Mutating a minibinder against a bacterial peptidoglycan recognition protein domain

The surface the binder covers is made mostly of loops, with a few short helical stretches and a little strand. It belongs to the target, a bacterial peptidoglycan recognition protein family domain-containing protein. The binder, 94 residues long, meets it with its fourth and fifth helices and its C-terminal residue. Every structure and binding outcome here is a computational prediction, not a measurement.

Target sequence: MRQINKIIIHCTASREGQPLTVVDIDKMHRARGWNGIGYHYVVYADGSVHKGRPVEKAGAHVSGHNANSIGICYVGGLDGSGNPKDTRTEAQKAAISELVNELCRKYPNVIEVKGHRDYSPDLNGNGVIEPFEWLKVCPCFDVQSEFTSFLPYVNVKP

Starting binder sequence: QKKFSKKEDEKFLEKLLKKIKDGKKVSKKDVERLIKSKSLFSSPDSVMDFFSKKSEEEFDNLIIVLKKWAQKGGFKKKLDKILKLLKMANFLMQ

Structure prediction before any mutation:
Amino acid sequence: MRQINKIIIHCTASREGQPLTVVDIDKMHRARGWNGIGYHYVVYADGSVHKGRPVEKAGAHVSGHNANSIGICYVGGLDGSGNPKDTRTEAQKAAISELVNELCRKYPNVIEVKGHRDYSPDLNGNGVIEPFEWLKVCPCFDVQSEFTSFLPYVNVKP
Amino acid sequence: QKKFSKKEDEKFLEKLLKKIKDGKKVSKKDVERLIKSKSLFSSPDSVMDFFSKKSEEEFDNLIIVLKKWAQKGGFKKKLDKILKLLKMANFLMQ
């Protein structure tokens, strides 16, 4: 069984109000040559949590970080004009928080909860991934700040 | 000044991506040619079309290389425009 030491949060980069399903994402990822959906969980706008790739399998969601992580993807990330935005509904916020808490209890080796953009290179070497370093804005909100209380000795700023 | 077609820009970018994949040094002339690739960098859609069959690693590595060149200062304004398009396309394609 693969070791799980991190949870990584994503969004679909889809417009607010546009429904995407696990089936839609699976099709998109297969079209890119992947073996099905790369995320383990998808959180719809109504807050319902849907399973993607089995957790027993490595995801396909962050190059270099798939082997030991769980990928959670919420449907959203763009406003109606196509600009990046934290589009999480209140139901999605609650569902993501509950799912992360559940997974941290189930996988006690989880030591970090981060967003996709937090795995961007640290170009200035200061130990913090800043906006100018981001390779993309996914998941359009500050995951580390929101989940600090789940892992108080990991992600605590000095 | 020579203007390049979309096909010429795509051919150049293919060579550049291979150069990066092989660990070869990206030259000043490479960056100058990339900046002239106005047909390819006309919109996020053009970038997405080119990168539709490329790996996340290939896309990310290009962005990283260009960020390092922008930090040197000589091409910063022009590279910042290209980087904005690349990062948006990278996000939309995930």

Each design is made from, and compared with, the template, meaning the best design so far. Mutations are always in the binder, and the starting sequence is the first template.

Carrying Ile63 to Tyr and Met93 to Tyr, the binder is predicted to be far weaker, with no reliable placement on the target. In the template, Ile63 rests against target Leu135 and the Met93 backbone hydrogen bonds to target Arg32. The bulky rings may not fit, but neither mutation can be blamed separately. The template stays.

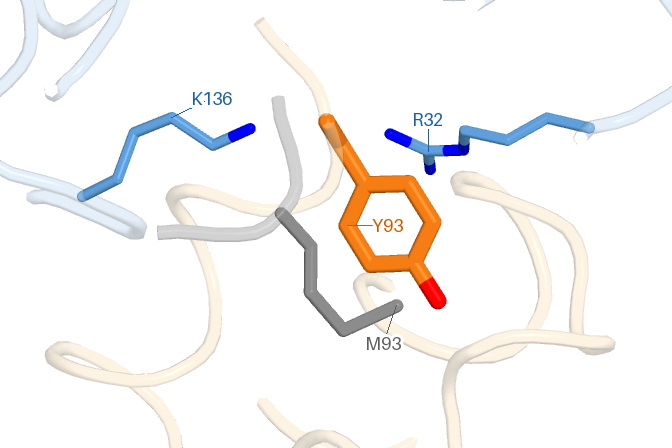
Met93 to Tyr, laid onto the template's pose near target Arg32 and Lys136, with the old side chain gray, the new one orange and target residues blue. Each close-up shows one of several predicted models, with close polar atoms joined by dashes; the text goes by what most predictions agree on, which may be fewer bonds.

Swap in Lys54 to Asp and the binder is expected to bind about as well as the template, which is kept. Lys54 lies in a loop and only grazes target Arg32, and Asp54 makes no lasting contact. The charge reversal is probably too peripheral to matter.

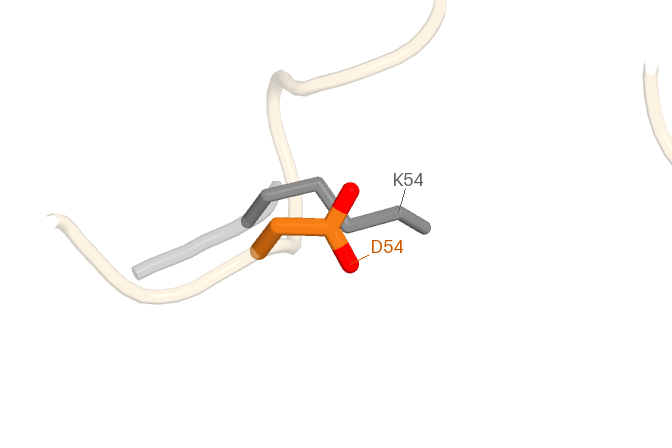
Lys54 to Asp, with no target residue close enough to be drawn.

With Asn90 to Tyr and Gln94 to Leu, predicted affinity falls steeply, and the template stands. Asn90, in the fifth helix, hydrogen bonds to target Lys136 and the Leu135 backbone. The terminal Gln94 hydrogen bonds to the target's Cys11 backbone and lies against Cys138. Removing both side-chain amides may be why the binder no longer finds a dependable position.

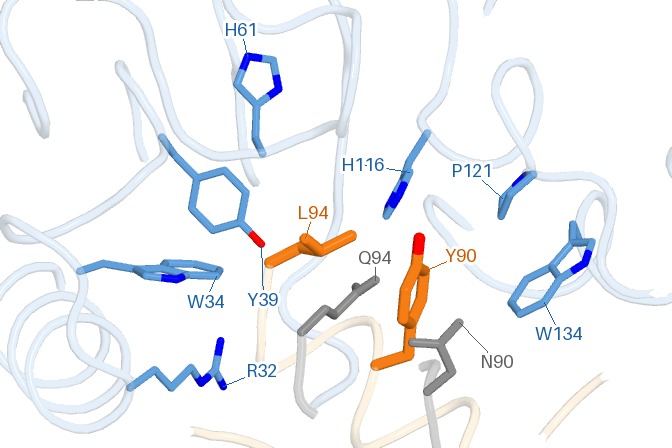
Asn90 to Tyr and Gln94 to Leu, with target residues including Arg32, Tyr39, His116 and Trp134.

Carrying Phe91 to Leu, the binder is modelled as much weaker and cannot be placed with confidence, so the mutation is dropped. From the fifth helix, Phe91 sits in a largely nonpolar pocket formed by target Cys11, Ala13, Leu78, Pro84, Val137, Cys138 and Cys140. Leucine is hydrophobic too, but probably cannot fill the space of a broad, flat ring.

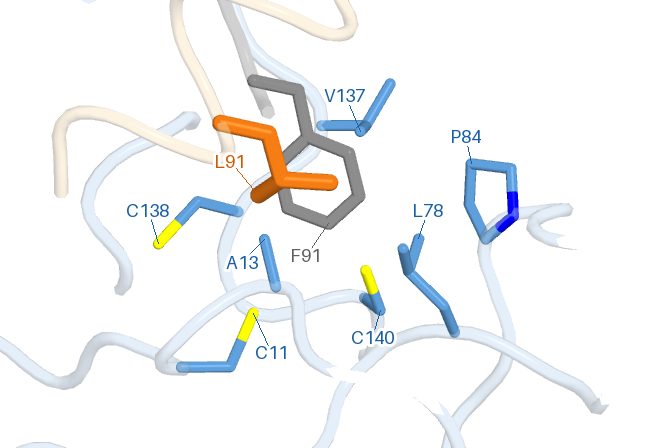
Phe91 to Leu amid target Cys11, Ala13, Leu78, Pro84, Val137, Cys138 and Cys140.

Swap in Gln94 to His and predicted binding ends up far weaker, with the binder's position uncertain. Histidine can form hydrogen bonds, but its rigid ring may not reach the target's Cys11 backbone as the flexible glutamine does. The template is unchanged.

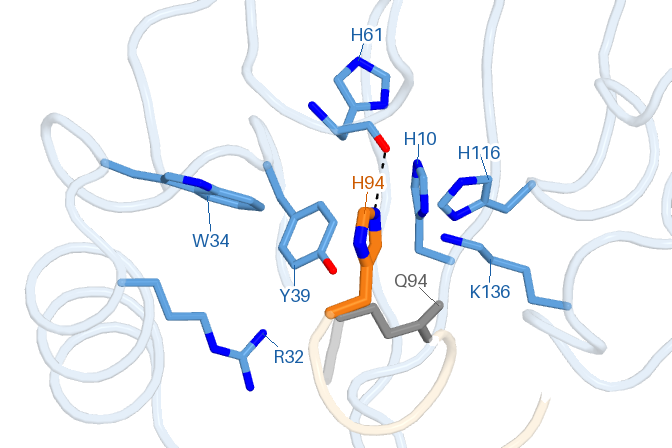
Gln94 to His, with target residues including His10, Tyr39, His61 and His116.

Through Gln94 to Met, computed affinity drops sharply and no convincing complex forms, so the template remains. Methionine has roughly glutamine's length and flexibility but lacks its amide. Size alone is apparently not enough beside target Cys11 and Cys138.

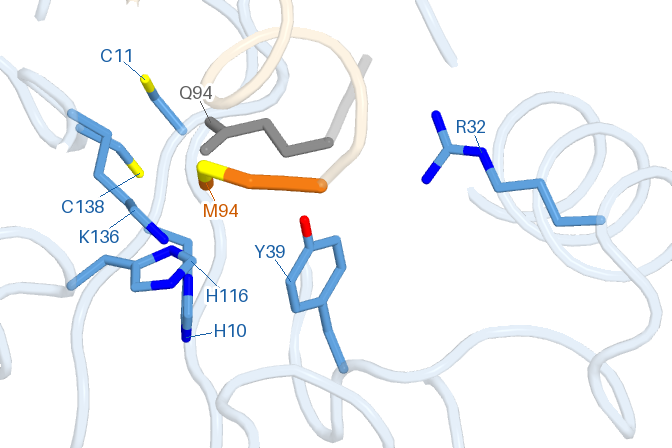
Gln94 to Met, with target residues including Cys11, Lys136 and Cys138.

Carrying Glu56 to Val and Gln94 to Asp, the binder is predicted to be far weaker and has no clear placement. Glu56, in the fourth helix, forms a salt bridge with target Lys136 and hydrogen bonds to target His116 and the Ser63 backbone. Valine's side chain can do none of this, while aspartate is shorter than glutamine and negatively charged. Either could be responsible, and neither is kept.

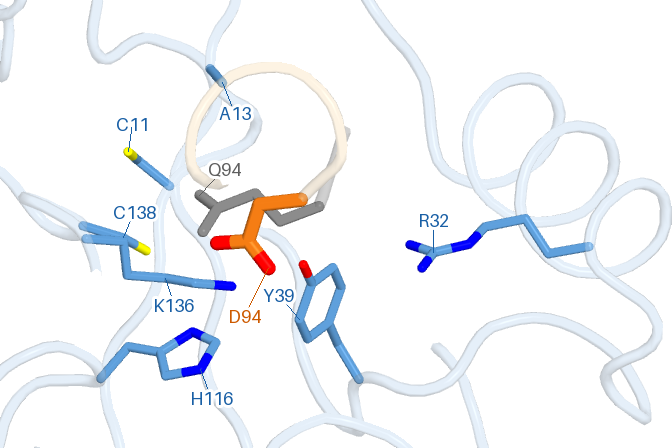
Gln94 to Asp, with target residues including Cys11, Arg32, Lys136 and Cys138.

Swap in Phe91 to Ile and the binder is expected to be much weaker, again without a trustworthy position. Isoleucine branches closer to the backbone than leucine, but it is no larger and probably also leaves the pocket by target Leu78 and Pro84 underfilled. The template keeps its phenylalanine.

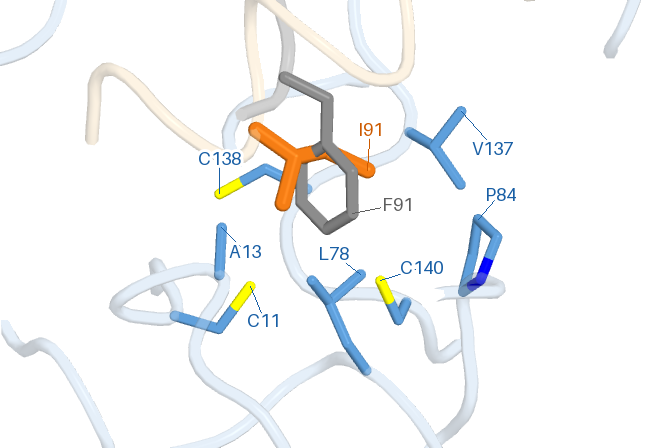
Phe91 to Ile, with target residues including Leu78, Pro84, Val137 and Cys140.

With Lys67 to Arg and Asn90 to Tyr, modelled affinity falls, and the template stays. Lys67, in the fourth helix, touches target Leu123 and hydrogen bonds to the backbone of target Phe132, Glu133 and Trp134, whereas Arg67 keeps only the Leu123 contact. Tyr90 gives up the asparagine's hydrogen bonds and merely brushes target His116 and Leu135. Binder Gln94 trades its bond to target Cys11 for backbone bonds to target His29 and Tyr39. The cost cannot be divided between the mutations.

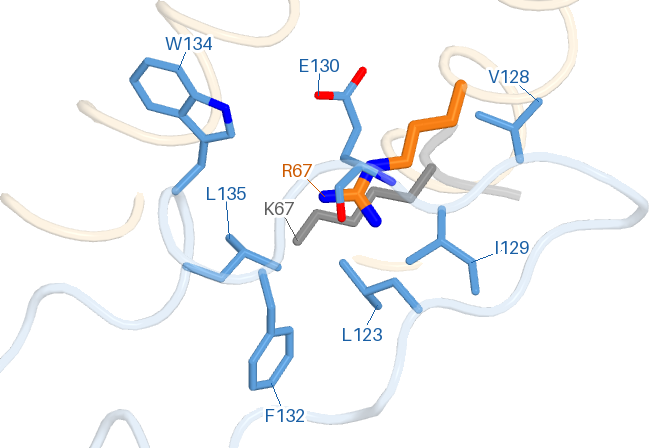
Lys67 to Arg, with target residues including Leu123, Phe132, Trp134 and Leu135.

Carrying Ile63 to Thr and Lys67 to Val, the binder is predicted to be no different in strength, so the template is retained. Thr63 loses touch with target Leu135, and Val67 keeps the contact with target Leu123 without the lysine's hydrogen bonds. Binder Asn90 and Gln94 lose their bonds to the target's Leu135 and Cys11 backbones, while Gln94 picks up target Thr12 and Tyr39, and Phe91 reaches target Gly77. The gains may offset the losses, and Lys67's bonds appear dispensable.

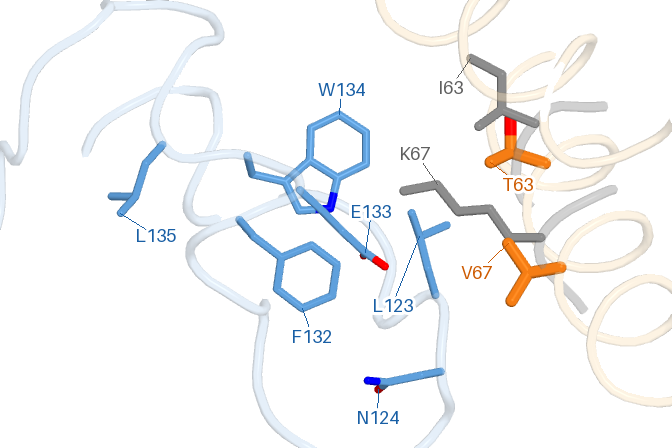
Ile63 to Thr and Lys67 to Val, with target residues including Leu123, Phe132 and Leu135.

Swap in Lys67 to Arg with Gln94 to His and expected binding is far weaker, with no settled position on the target. His94 has this effect alone, so it probably suffices here, and Arg67 offers no rescue. The template holds.

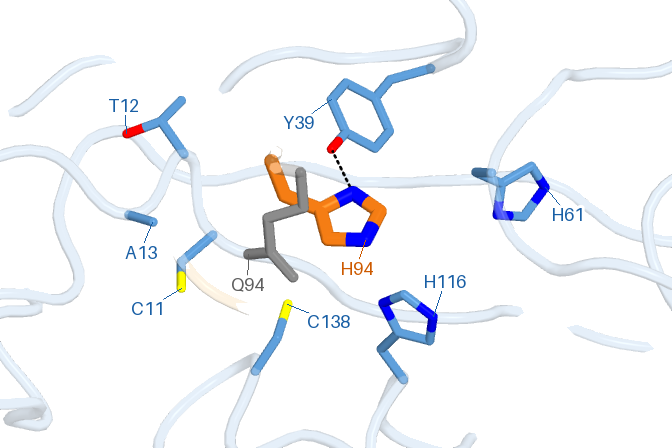
Gln94 to His, with target residues including Cys11, Thr12, Tyr39 and Cys138.

Through Asp60 to Glu, predicted affinity rises, and this design becomes the template. Asp60, in the fourth helix, leans on target Leu135. Glutamate keeps that contact and adds a salt bridge to target Lys136, presumably because one more methylene brings its charge within reach. Binder Gln94 also gains a hydrogen bond to that lysine, although Glu56 loses its bond to target His116 and Lys87 its contact with target Leu135.

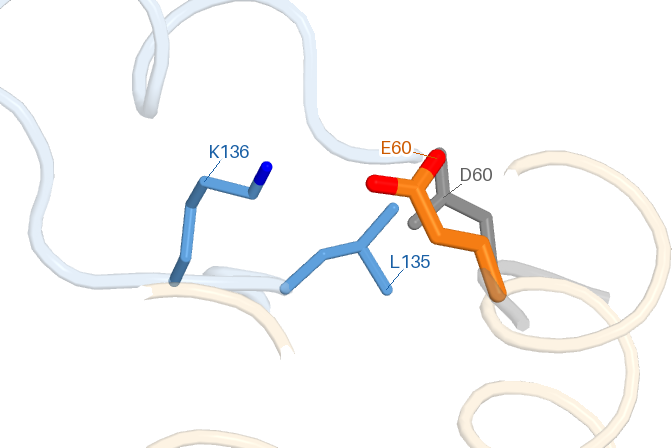
Asp60 to Glu beside target Leu135 and Lys136.

Carrying Pro44 to Val and Gln71 to Ile, the binder is modelled as stronger, and both mutations pass into the template. Position 44, in the third helix, makes no lasting target contact before or after. In the fourth helix, Gln71 only skims target Phe132, whereas Ile71 nestles against both it and target Leu123, and binder Lys87 now meets target Trp134. Covering that hydrophobic patch is a plausible explanation, but Val44 could contribute through the fold, and neither is tested alone.

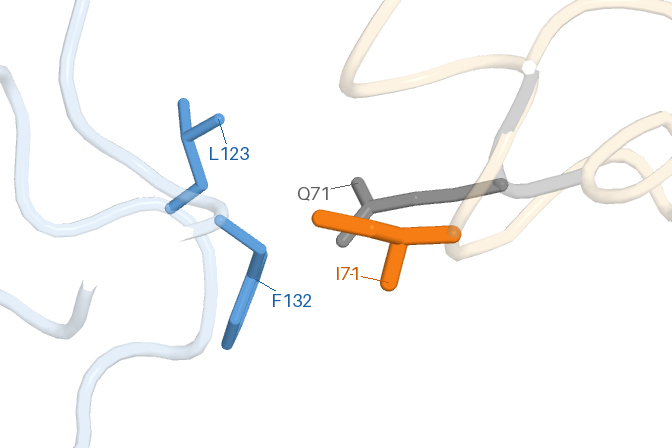
Gln71 to Ile beside target Leu123 and Phe132.

Swap in Lys67 to Leu and the binder is predicted to end up stronger, giving a new template. Leu67 lies against target Leu123 and Glu133. The old lysine's hydrogen bonds to the target's Phe132 and Trp134 backbone are taken over by binder Lys87, from the fifth helix. A nonpolar side chain seems to suit this spot when another residue supplies those bonds, a handover not seen with Arg67 or Val67 in the earlier template.

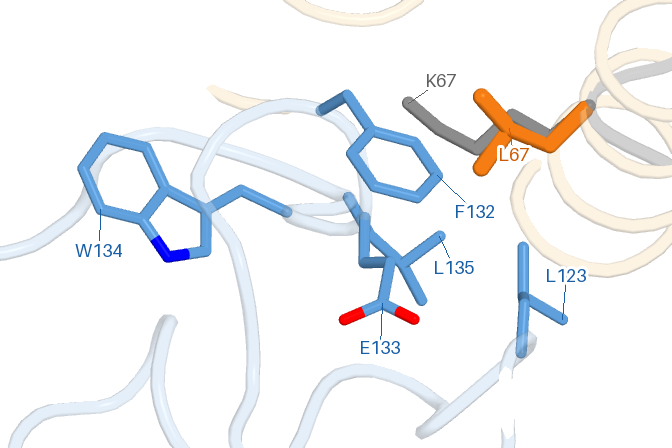
Lys67 to Leu, with target Leu123, Phe132, Glu133, Trp134 and Leu135.

With Glu60 to Ile and Asn90 to Glu, computed affinity falls a long way, the binder's placement becomes unreliable, and the template stays. Isoleucine cannot form the salt bridge to target Lys136. Glutamate lacks the donor group with which Asn90 probably bonds to the target's Leu135 backbone. Either loss, or both, could explain the result.

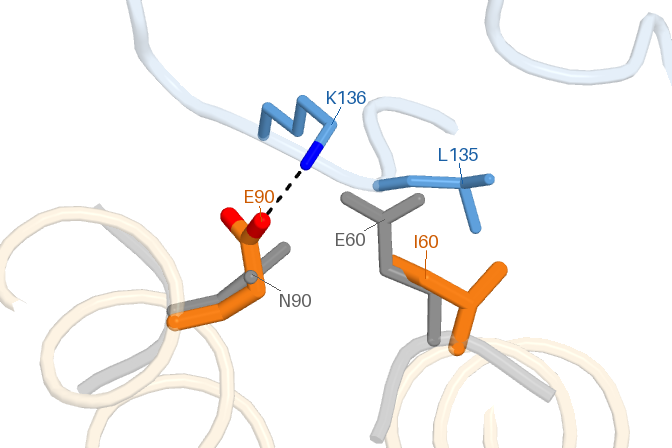
Glu60 to Ile and Asn90 to Glu near target Leu135 and Lys136.

Carrying Lys87 to Leu and Met88 to Lys, the binder is expected to be far weaker, and neither mutation is adopted. Leu87 still touches target Leu135 but loses the Trp134 contact and the bonds to the Phe132 and Trp134 backbone. Met88 rests on target Pro84, whereas Lys88 only grazes target Gly82 and Asn83. Binder Gln94 also lets go of target Lys136. Each position appears to get the chemistry the other needs, though their effects cannot be separated.

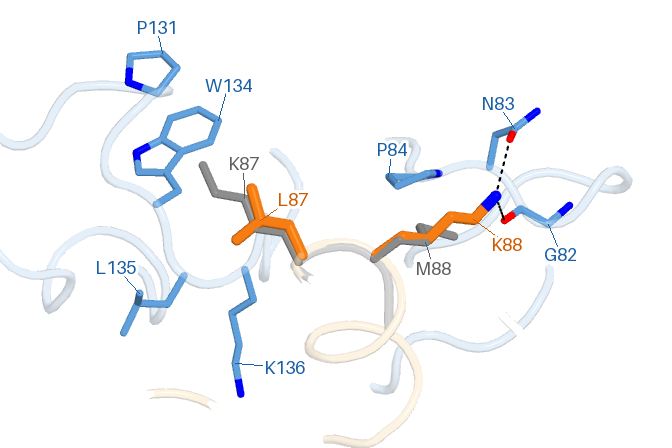
Lys87 to Leu and Met88 to Lys, with target residues including Gly82, Pro84, Trp134 and Leu135.

Swap in Phe91 to Val and predicted binding is far weaker, with no credible position for the binder. Valine is smaller even than leucine or isoleucine and presumably leaves much of the target's pocket empty. The template is kept.

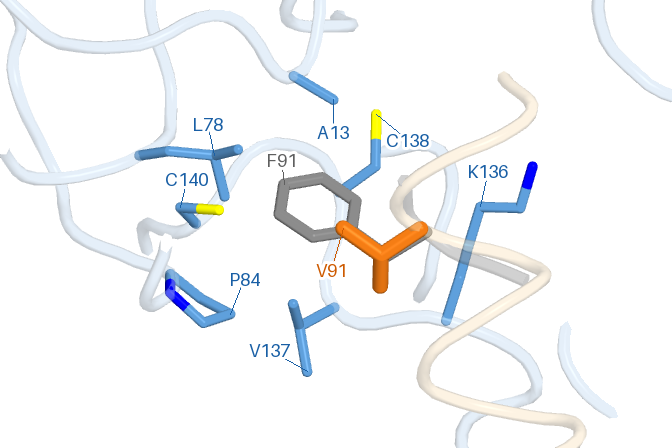
Phe91 to Val, with target residues including Ala13, Leu78, Pro84 and Val137.

Through Gln94 to Thr, modelled affinity falls, and the template stands. Thr94 still hydrogen bonds to target Lys136 and gains a backbone bond to target Arg32, but it loses target Cys11 and Cys138, and binder Glu60 loses its salt bridge. Threonine is probably too short to span the site as glutamine does.

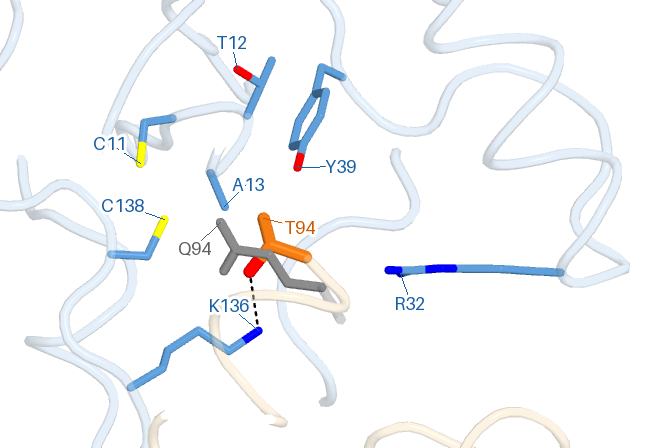
Gln94 to Thr, with target residues including Cys11, Arg32, Lys136 and Cys138.

The best design overall carries Pro44 to Val, Asp60 to Glu, Lys67 to Leu and Gln71 to Ile. It is predicted to bind far better than the starting binder, with a confidently modelled interface.

Final binder sequence: QKKFSKKEDEKFLEKLLKKIKDGKKVSKKDVERLIKSKSLFSSVDSVMDFFSKKSEEEFENLIIVLLKWAIKGGFKKKLDKILKLLKMANFLMQ

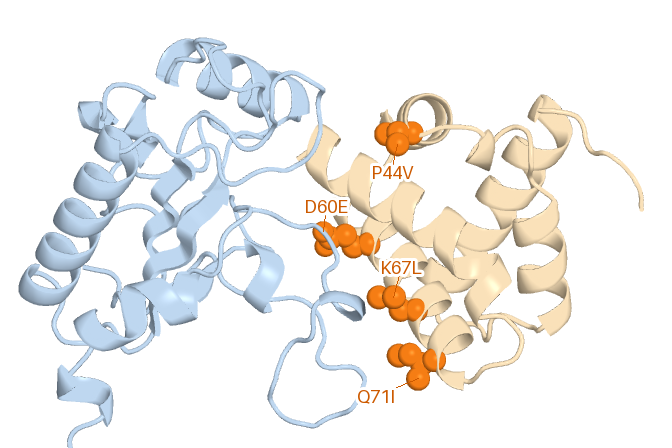
The whole final complex, with the target pale blue, the binder pale orange and the side chains that differ from the start as orange spheres.

The predictions favor a binder anchored by Phe91 in the target's nonpolar pocket, flanked by Met88 and Leu92 against target Pro84 and Leu78. They favor glutamine at binder position 94, long and polar enough to reach both the target's Cys11 backbone and Lys136. Glutamate at binder position 60 joins Glu56 in pairing with that lysine. Along the fourth helix, hydrophobic side chains at 63, 64, 67 and 71 cover target Pro121, Leu123, Phe132 and Leu135, while Lys87 and Asn90 bond to the target backbone between Phe132 and Leu135. The evidence is most direct for binder positions 60, 67, 91 and 94, each mutated alone.

The predictions argue against smaller aliphatic residues at binder position 91 and against histidine, methionine or threonine at 94. Less certainly, since these mutations come only in pairs, they discourage removing the charges at 56, 60 and 87, adding one at 88, replacing Asn90, or putting tyrosine at 63 and 93.